# Substitutions in a minibinder against Ankyrin

Target, Ankyrin: MIEIGHRAAALQGRTPGSPPSGTPPFHGAFEAHLTVRDEAPADPDARDRVAAGLELHAAARGLKWVHILLERGSTPSQPMLTLHGSGSAGQMRERAAAEAAELRAAGFEVVRTKIETTPWADGVPVTDAAAAALGPAYYFEHHIKLLLDRTTPGAPSALTGLADLAGPHAAHLSRNARRVRADGREERFVTQRCRAVGRDTAERRLAALLDALRAAEHDIASVEREFVVHDSDGTLDDGWIDETAAYGAGAAT

Starting binder: MTDEEILEAFEEFLKIKDKGYERKGYPPEEYNTPRKLEIRFEDFLEDLKNGKTFEELASFYSFDDFF

Predicted structure:
């Protein structure tokens, strides 16, 4: 097989949005999340200090922060500082690194940097072949916000049923710990990952998940579509989304 | 606030949210679905009743935080 020649020909014939391996090719609008260690699964006072400290730091930097709770996994509590920027993915990585340094100087342990753009940004693969050429470090991620009636203590079957519905679609549940609705309804996110596939396939998989959610009569409040261009430590999500069970061996790392 | 004032404020709120979507790089057809608009309006009205200011309500990150 002429694998070296195939890669060279692909690079020579590619549009500006399909750059060589090892170069961050993406241009557009970006969002970065800097996850800090939540020190206190067993100490509520230390946990409160991390949240209070991050609130003050975010305000001082003019930045947003969120606190995502994964429904399961090895690191369910993920408080994050959020940044926005425009330009190249490389410029966004430099800005994220600078803000991570500011967090560390303020006493936080930064454990993950994720950088995301939309599926329509320059460089995002449309076809599965283009996605395969980028490799498994890049993936689509969809966040589907559901409005749920207030759950009754001791009635866990609604979330279990939702998680069972999501699993075949390479998806699982999370929530924003800072979001409290005035109307008493609860928000949950169904987060889907589509790795090693292009935008066309990712959109078909999203449509299938949305159809399943609608068939189960869930109230879909919004859909956010992202393409992850940098993830410094995907193992933070170990035990959360099972990508291999949903689509077989396509998620080999 | 009168009904007209509320609708005018909501229209300005939507313009600010549209700028947020534009900043994220979304194409215009993805800014607002009918259901998203309904929920945004319900939340907008409820927050006004609870004394939130327009600036607080127009914050890009307060309504669509996924993270």
């Amino acid at each position: 097989m002429i694998e070296i020649g195939h890669r060279a020909a692909a690079l020579q014939g590619r549009t500006p949005g399909s750059p060589p391996s090892g170069t961050p090719p993406f241009h557009g609008a970006f969002e970065a999340h800097l996850t800090v260690r939540d020190e206190a699964p067993a100490d509520p006072d230390a946990r409160d200090r991390v949240a209070a400290g991050l609130e003050l730091h975010a305000a001082a930097r003019g930045l947003k922060w969120v606190h995502i709770l994964l429904e399961r996994g090895s690191t369910p509590s993920q408080p994050m500082l959020t940044l926005h920027g425009s330009g190249s993915a490389g410029q966004m990585r430099e800005r994220a690194a600078a803000e991570a340094a500011e967090l560390r100087a303020a006493g936080f342990e930064v454990v993950r940097t994720k950088i995301e753009t939309t599926p329509w940004a320059d460089g995002v693969p449309v076809t599965d072949a283009a996605a395969a050429a980028l490799g498994p470090a890049y993936y689509f991620e969809h966040h589907i916000k559901l409005l749920l009636d207030r759950t009754t203590p001791g009635a866990p079957s609604a979330l279990t049923g939702l998680a069972d519905l999501a699993g075949p679609h390479a998806a699982h549940l999370s929530r924003n710990a800072r979001r409290v609705r005035a109307d008493g309804r609860e928000e949950r996110f169904v987060t889907q990952r589509c790795r090693a596939v292009g935008r066309d396939t990712a959109e078909r998989r999203l449509a299938a998940l949305l159809d399943a959610l609608r068939a189960a009569e869930h109230d879909i409040a919004s859909v956010e579509r992202e393409f992850v261009v940098h993830d410094s430590d995907g193992t933070l999500d170990d035990g959360w989304i099972d990508e291999t069970a949903a689509y077989g061996a396509g998620a080999a790392t | 606030m009168t009904d007209e004032e509320i609708l005018e404020a909501f229209e300005e709120f939507l313009k600010i949210k549209d700028k947020g979507y534009e900043r994220k790089g979304y194409p215009p057809e993805e800014y607002n679905t009918p259901r998203k608009l309904e929920i945004r309006f319900e939340d907008f009205l409820e927050d006004l009743k609870n004394g939130k200011t327009f600036e607080e309500l127009a914050s890009f990150y307060s309504f669509d935080d996924f993270f």

All structures and binding effects described here were predicted by computation, and none was measured experimentally.

## Step 1: P27→Y

The predicted effect of P27→Y was strongly negative. In the starting binder, this loop proline rested against target W120; with tyrosine, the binder could not be placed reliably. Proline both restrains a backbone and stacks well on aromatic rings, so the substitution may have cost loop shape as well as fit.

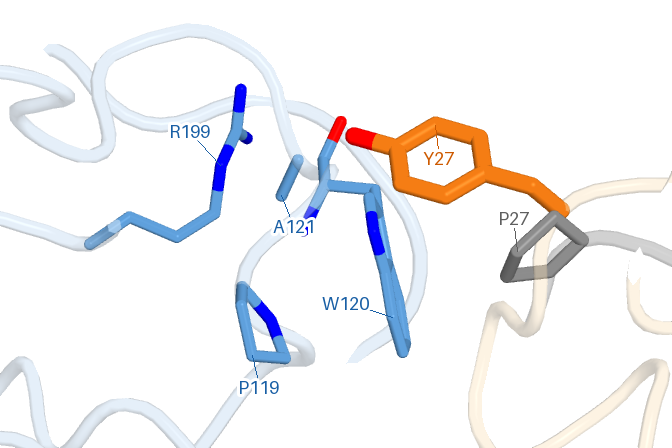
P27→Y laid onto the earlier pose, with the old side chain in gray, the new one in orange, and target P119, W120, A121 and R199 in blue. Only one of the repeated predictions is pictured each time, with dashes for its possible hydrogen bonds; a bond that most other predictions lack is treated as absent in the text.

## Step 2: F67→Y

With F67→Y, predicted affinity increased, and the variant became the running best. The binder's terminal phenylalanine had contacted target E31, H33, V66, I68 and H143. Tyrosine kept target I68 and H143, reached F189, and hydrogen-bonded to S174 and, through its own backbone, to E224. The added hydroxyl probably suited a site where aromatic and polar groups mix.

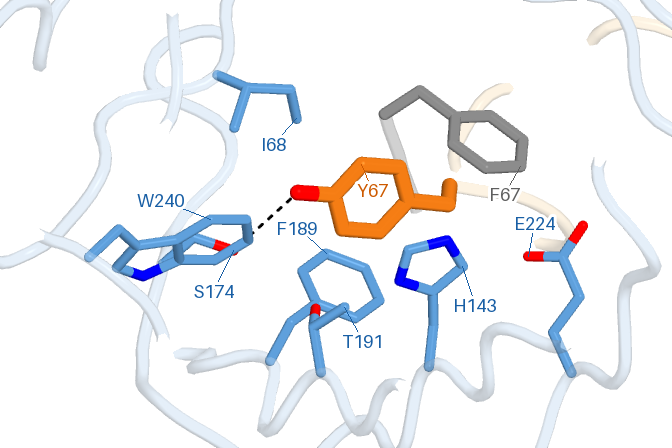
F67→Y with target residues including I68, H143, S174, F189 and E224.

## Step 3: G25→S, N50→Q, Y61→L, F66→S

Together, G25→S, N50→Q, Y61→L and F66→S ranked far lower than the running best and gave no dependable binding mode. Binder F66, in helix 4, had lain against target E224. Binder G25 in the loop and N50 in helix 2 had only grazed the target, and Y61 had no consistent partner. Losing the ring at 66 or glycine's backbone freedom could have mattered, but the effects could not be separated.

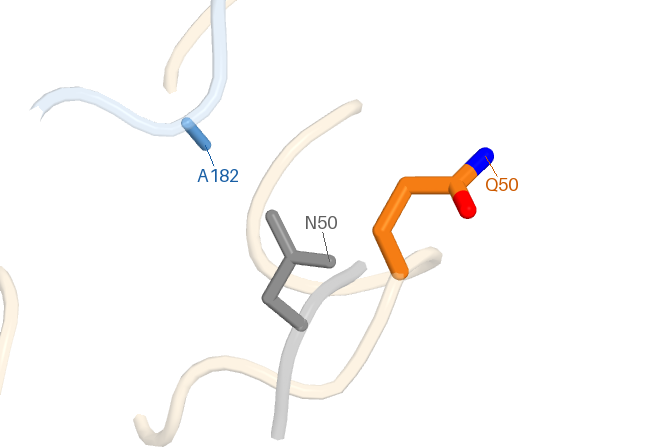
N50→Q laid onto the earlier pose, beside target A182.

## Step 4: K24→R, P27→A, K36→E, E46→Q

A large predicted loss followed K24→R, P27→A, K36→E and E46→Q, and the set was dropped. Binder K24 in helix 1 had formed a salt bridge with target E31, and binder P27 had met target W120. In helix 2, K36 had touched target S222 and E46 had brushed target A182. The variant's placement was too uncertain to read new contacts. Removing the proline was one plausible cause, and reversing the charge at 36 another.

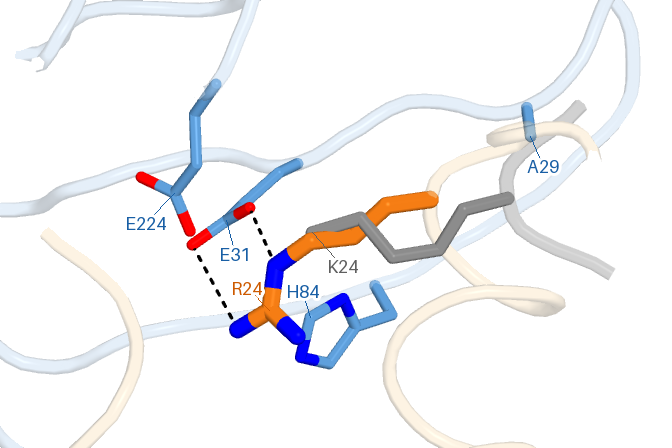
K24→R with target A29, E31, H84 and E224.

## Step 5: P27→I

Predicted affinity decreased sharply with P27→I. The binder's proline had sat on target W120, whereas isoleucine yielded no trustworthy pose. Since neither an aromatic nor a branched aliphatic side chain could stand in, the loop probably depended on proline's geometry more than on hydrophobicity alone. P27 stayed.

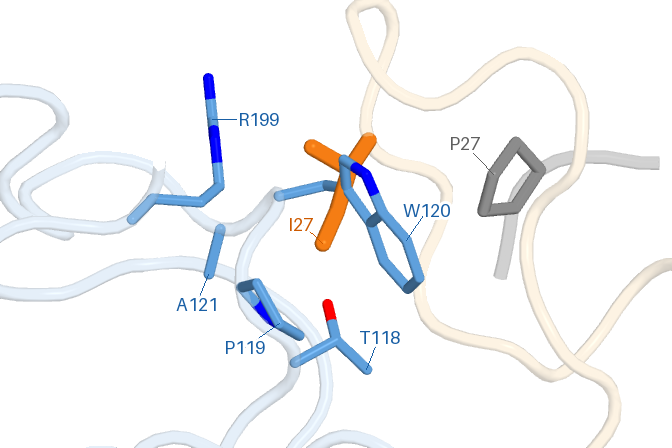
P27→I laid onto the earlier pose, near target T118, P119, W120, A121 and R199.

## Step 6: G20→Y, K36→Q, F66→L

The combination of G20→Y, K36→Q and F66→L brought a predicted gain, and all three were carried forward. In helix 1, where glycine had made no lasting contact, binder Y20 lay against target E224 and hydrogen-bonded to it. Binder Q36 extended the lysine's contact with target S222 to I220 and A221, and the side chain at 66 moved from target E224 to E31 and T82.

Elsewhere, binder K24 and Y26 gained packing on target T118 and R225, respectively, while binder E42 lost its salt bridge to target R185. Offering a hydroxyl to a carboxylate made chemical sense, although the gain could not be assigned to Y20 alone.

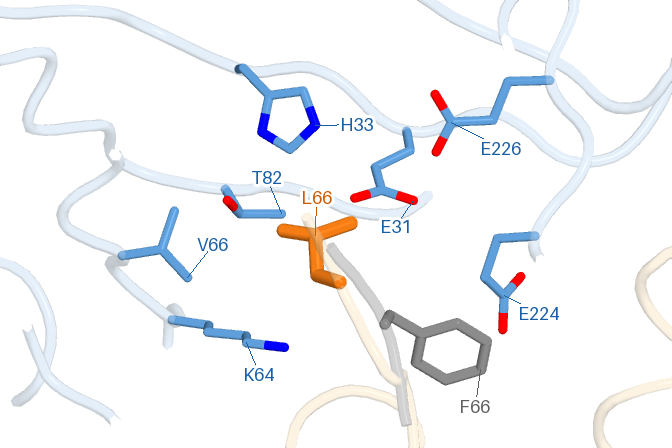
F66→L with target residues including E31, H33, T82 and E224.

## Step 7: Y20→A, Y61→D, L66→F, Y67→F

The variant carrying Y20→A, Y61→D, L66→F and Y67→F ranked much lower and was set aside. Alanine at 20 gave up the hydrogen bond and packing with target E224. Binder Y61 had by now settled against target K64 and H84, bonding to the latter's backbone, but aspartate hardly reached either. Both phenylalanines still found partners, including target H143, so the contacts lost at 20 and 61 seemed the likelier explanation.

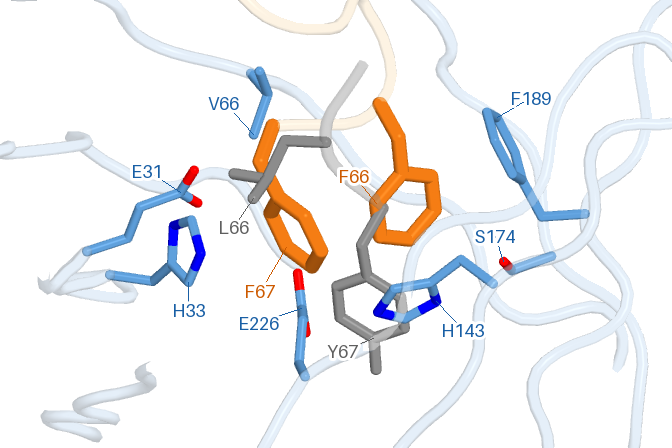
Y67→F and L66→F, with the old binder laid onto the new pose, near target H33, H143, S174 and F189.

## Step 8: R35→V

On its own, R35→V produced a large predicted loss. This helix 2 arginine had formed a salt bridge with target D219, despite lying near the like charge of target R185. Valine contacted target V223 instead, while binder K24 lost its hold on target T118 and binder Y26 its packing on target R225. The long, charged side chain apparently helped position the binder, outweighing any repulsion, and it was retained.

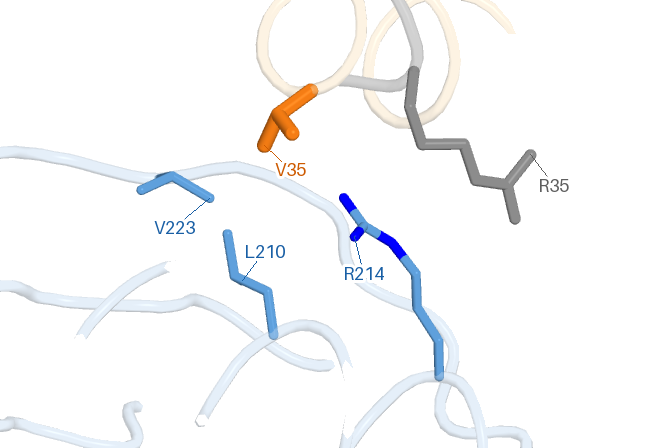
R35→V, with the old binder laid onto the new pose, near target L210, R214 and V223.

## Step 9: E30→F

For E30→F, the predicted effect was markedly negative, leaving the running best unchanged. The binder's loop glutamate had paired with target R225, though it also sat near acidic E203 on the target. Phenylalanine leaned on target W120 and the binder shifted, with its R40 replacing R35 as the partner of target D219. Aromatic packing seemingly did not repay the loss of the original salt bridges.

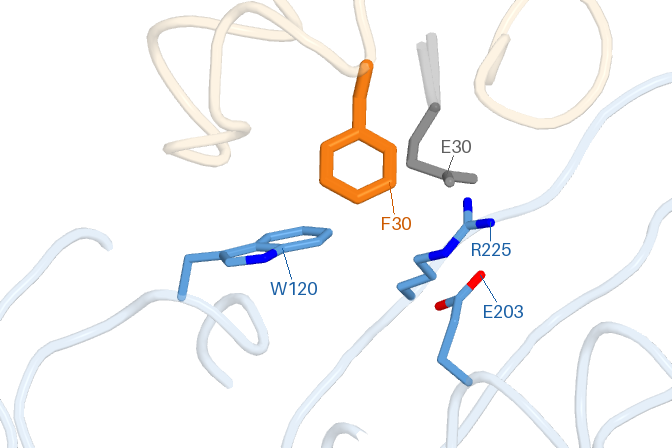
E30→F with target W120, E203 and R225.

## Step 10: Y20→W, Q36→L, R40→N, D64→L

Introducing Y20→W, Q36→L, R40→N and D64→L greatly decreased predicted affinity, and none was kept. Binder Y20 had hydrogen-bonded to target E224, and binder D64 in helix 4 to target H84 and K64. Binder Q36 had lain along target I220 to S222, with R40 at the fringe of that stretch. No convincing complex emerged afterward, so disruption of those polar contacts remained only a possible cause.

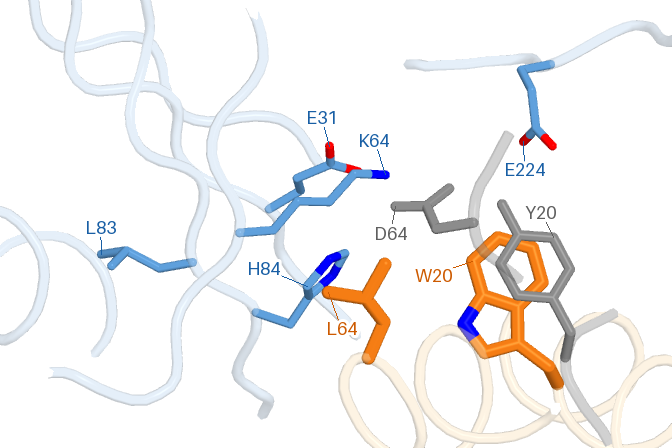
D64→L and Y20→W laid onto the earlier pose, near target E31, K64, H84 and E224.

## Step 11: T33→S, I39→L, D65→S

T33→S, I39→L and D65→S jointly ranked far lower than the running best. Binder loop position 33 was peripheral, and leucine at 39 kept isoleucine's contacts with target L147 and A221. In helix 4, however, D65 had made a salt bridge to target K145 and a hydrogen bond to target S222; serine instead lay near target H143, F189 and E224. Binder Y20 also lost its hydrogen bond to target E224. The missing carboxylate was the leading suspect, though it was not tested alone.

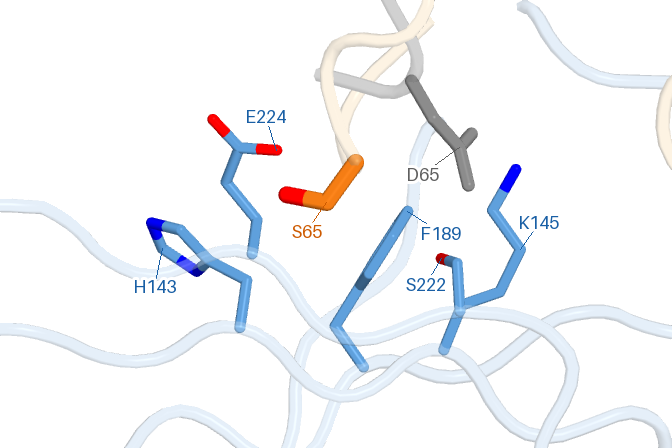
D65→S with target H143, K145, F189, S222 and E224.

## Step 12: R23→F, K24→L, D43→F, Y67→W

The predicted loss from R23→F, K24→L, D43→F and Y67→W was large, and the variant, which had no well-defined pose, was discarded. Binder R23 had been marginal, but K24 had paired with target E31, and binder D43 in helix 2 with target R179 and R181. Hydrophobic replacements cannot form those salt bridges, which probably contributed. Tryptophan may also have fitted poorly where binder Y67 had met target I68, M80, H143 and W240.

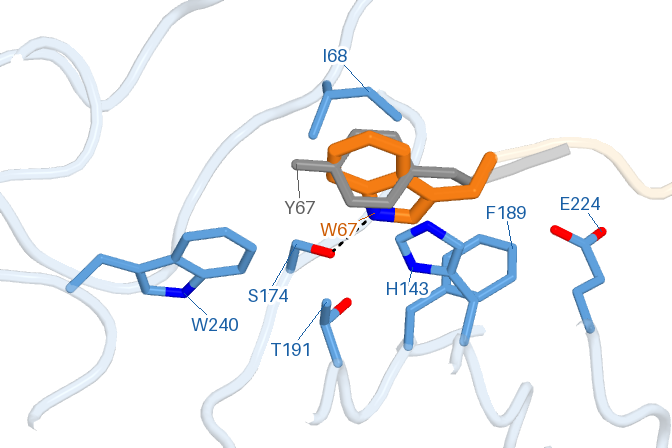
Y67→W with target residues including I68, H143, F189 and W240.

## Step 13: Y61→N

Y61→N had a positive predicted effect and entered the running best. Tyrosine had rested on target K64 and H84 and bonded to the H84 backbone. Asparagine kept the contact with target K64 and hydrogen-bonded to the histidine itself. Nearby, binder D65 gained a backbone hydrogen bond to target K145, while binder L66 left target E31. A compact, neutral amide may have seated helix 4 more comfortably. Aspartate had scarcely engaged this patch in step 7, albeit amid other substitutions.

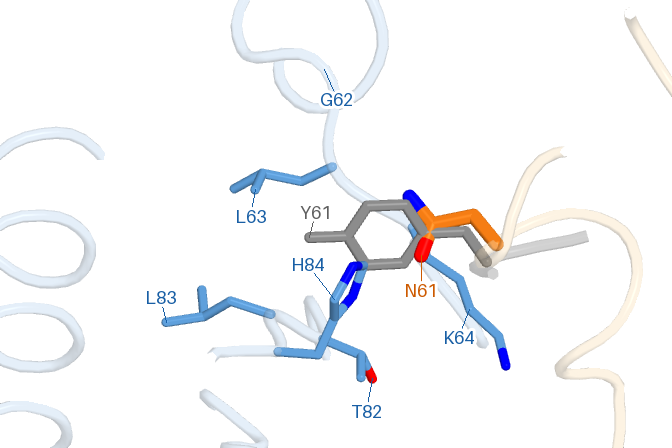
Y61→N with target residues including K64, T82 and H84.

## Step 14: R40→Q, S59→D, D64→S, Y67→F

Predicted affinity increased with R40→Q, S59→D, D64→S and Y67→F, and all four were adopted. Binder Q40 hydrogen-bonded to the backbone of target A221, which arginine had only skimmed. Binder S64 traded aspartate's salt bridge with target K64 for a hydrogen bond and removed a negative charge near target E31, while binder D65 took over the bridge. Loop position 59 had no stable contact before or after.

Binder F67 gave up the tyrosine's contacts, including the bond to target S174, and moved onto target S222 and E224. Binder Y31 also reached target W120. The hydroxyl favored in step 2 was thus dispensable in this combination, perhaps because the new bond at 40 and reduced repulsion at 64 compensated.

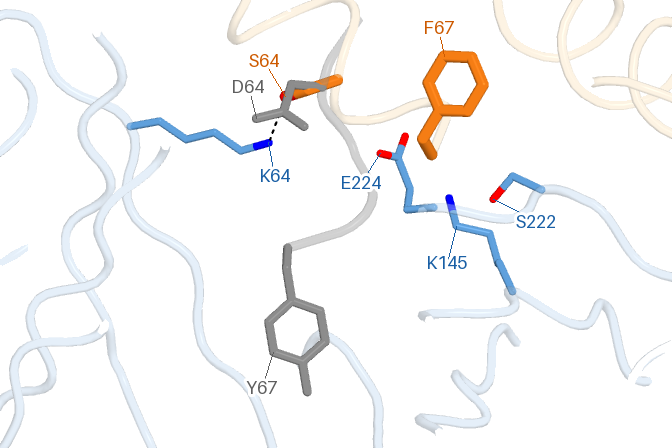
Y67→F and D64→S, with the old binder laid onto the new pose, near target K64, K145, S222 and E224.

## Step 15: Y26→E, P27→N, Q36→M

With Y26→E, P27→N and Q36→M, the design ranked lower and was not retained. Binder Y26 had covered target T118 and W120 and bonded to the backbone of target R225. Glutamate kept target W120 and formed a salt bridge with R225, but binder N27 lost proline's contact with the tryptophan. Methionine at 36 packed much as glutamine had. The binder shifted, separating its K24 from target E31 and its Y31 from target W120, which suggested that the new charge pair did not offset a disturbed loop.

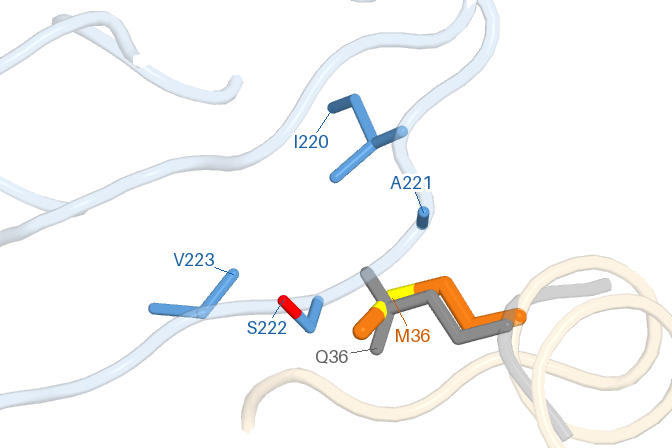
Q36→M with target I220, A221, S222 and V223.

## Step 16: F60→N

F60→N resulted in a predicted loss, so phenylalanine stayed. Its ring, in binder helix 4, had lain against target H84, whereas asparagine merely brushed target K64. The pose moved, and binder N61, S64 and D65 each lost an interaction with target K64, although binder L66 gained target H143 and F189. The ring probably helped hold its polar neighbors in register.

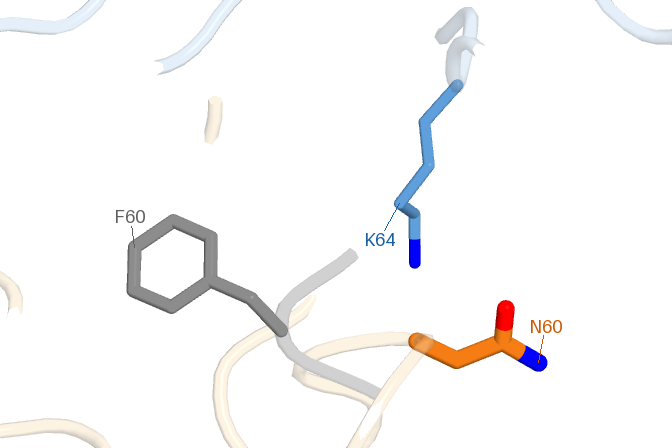
F60→N, with the old binder laid onto the new pose, beside target K64.

## The resulting design

The best design overall came from step 14. It ranked far higher than the start and had a confidently predicted interface. It carried G20→Y, K36→Q, R40→Q, S59→D, Y61→N, D64→S and F66→L, with position 67 back at phenylalanine.

Final binder: MTDEEILEAFEEFLKIKDKYYERKGYPPEEYNTPRQLEIQFEDFLEDLKNGKTFEELADFNSFSDLF

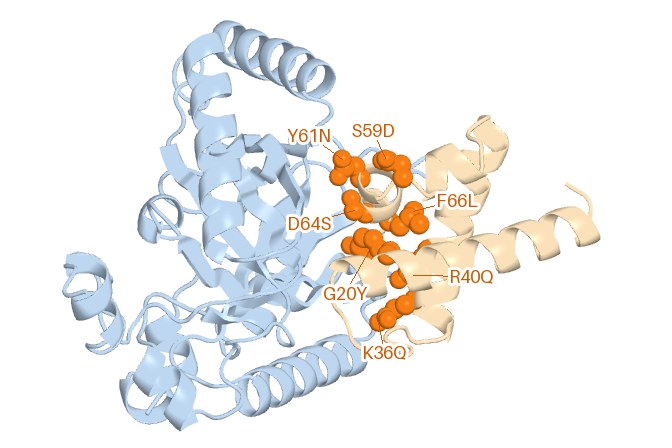
The final complex, with the target in pale blue, the binder in pale orange, and side chains that differ from the start as orange spheres.

## What this target wants from a binder

The predictions favored a binder loop presenting Y26, P27 and Y31 to target W120, with the clearest evidence for the proline. They also favored complementary charges. Single substitutions supported binder E30, earlier paired with target R225, and binder R35 opposite target D219. Support for binder K24 opposite target E31 and E224, D43 opposite target R179 and R181, and D65 near target K64 and K145 came only from combined substitutions.

At target H84 and K64, the preferred arrangement was an aromatic ring at binder position 60 beside small, neutral hydrogen-bonding groups at 61 and, less certainly, 64. The best model also placed binder Y20 on target E224, aliphatic I39 on target L147 and A221, and glutamines at 36 and 40 along target I220 and A221. Position 67 accommodated tyrosine or phenylalanine, depending on context.

The predictions argued against replacing the loop proline, exchanging salt-bridging residues for hydrophobic ones, or removing the ring at 60, even when doing so created new contacts elsewhere.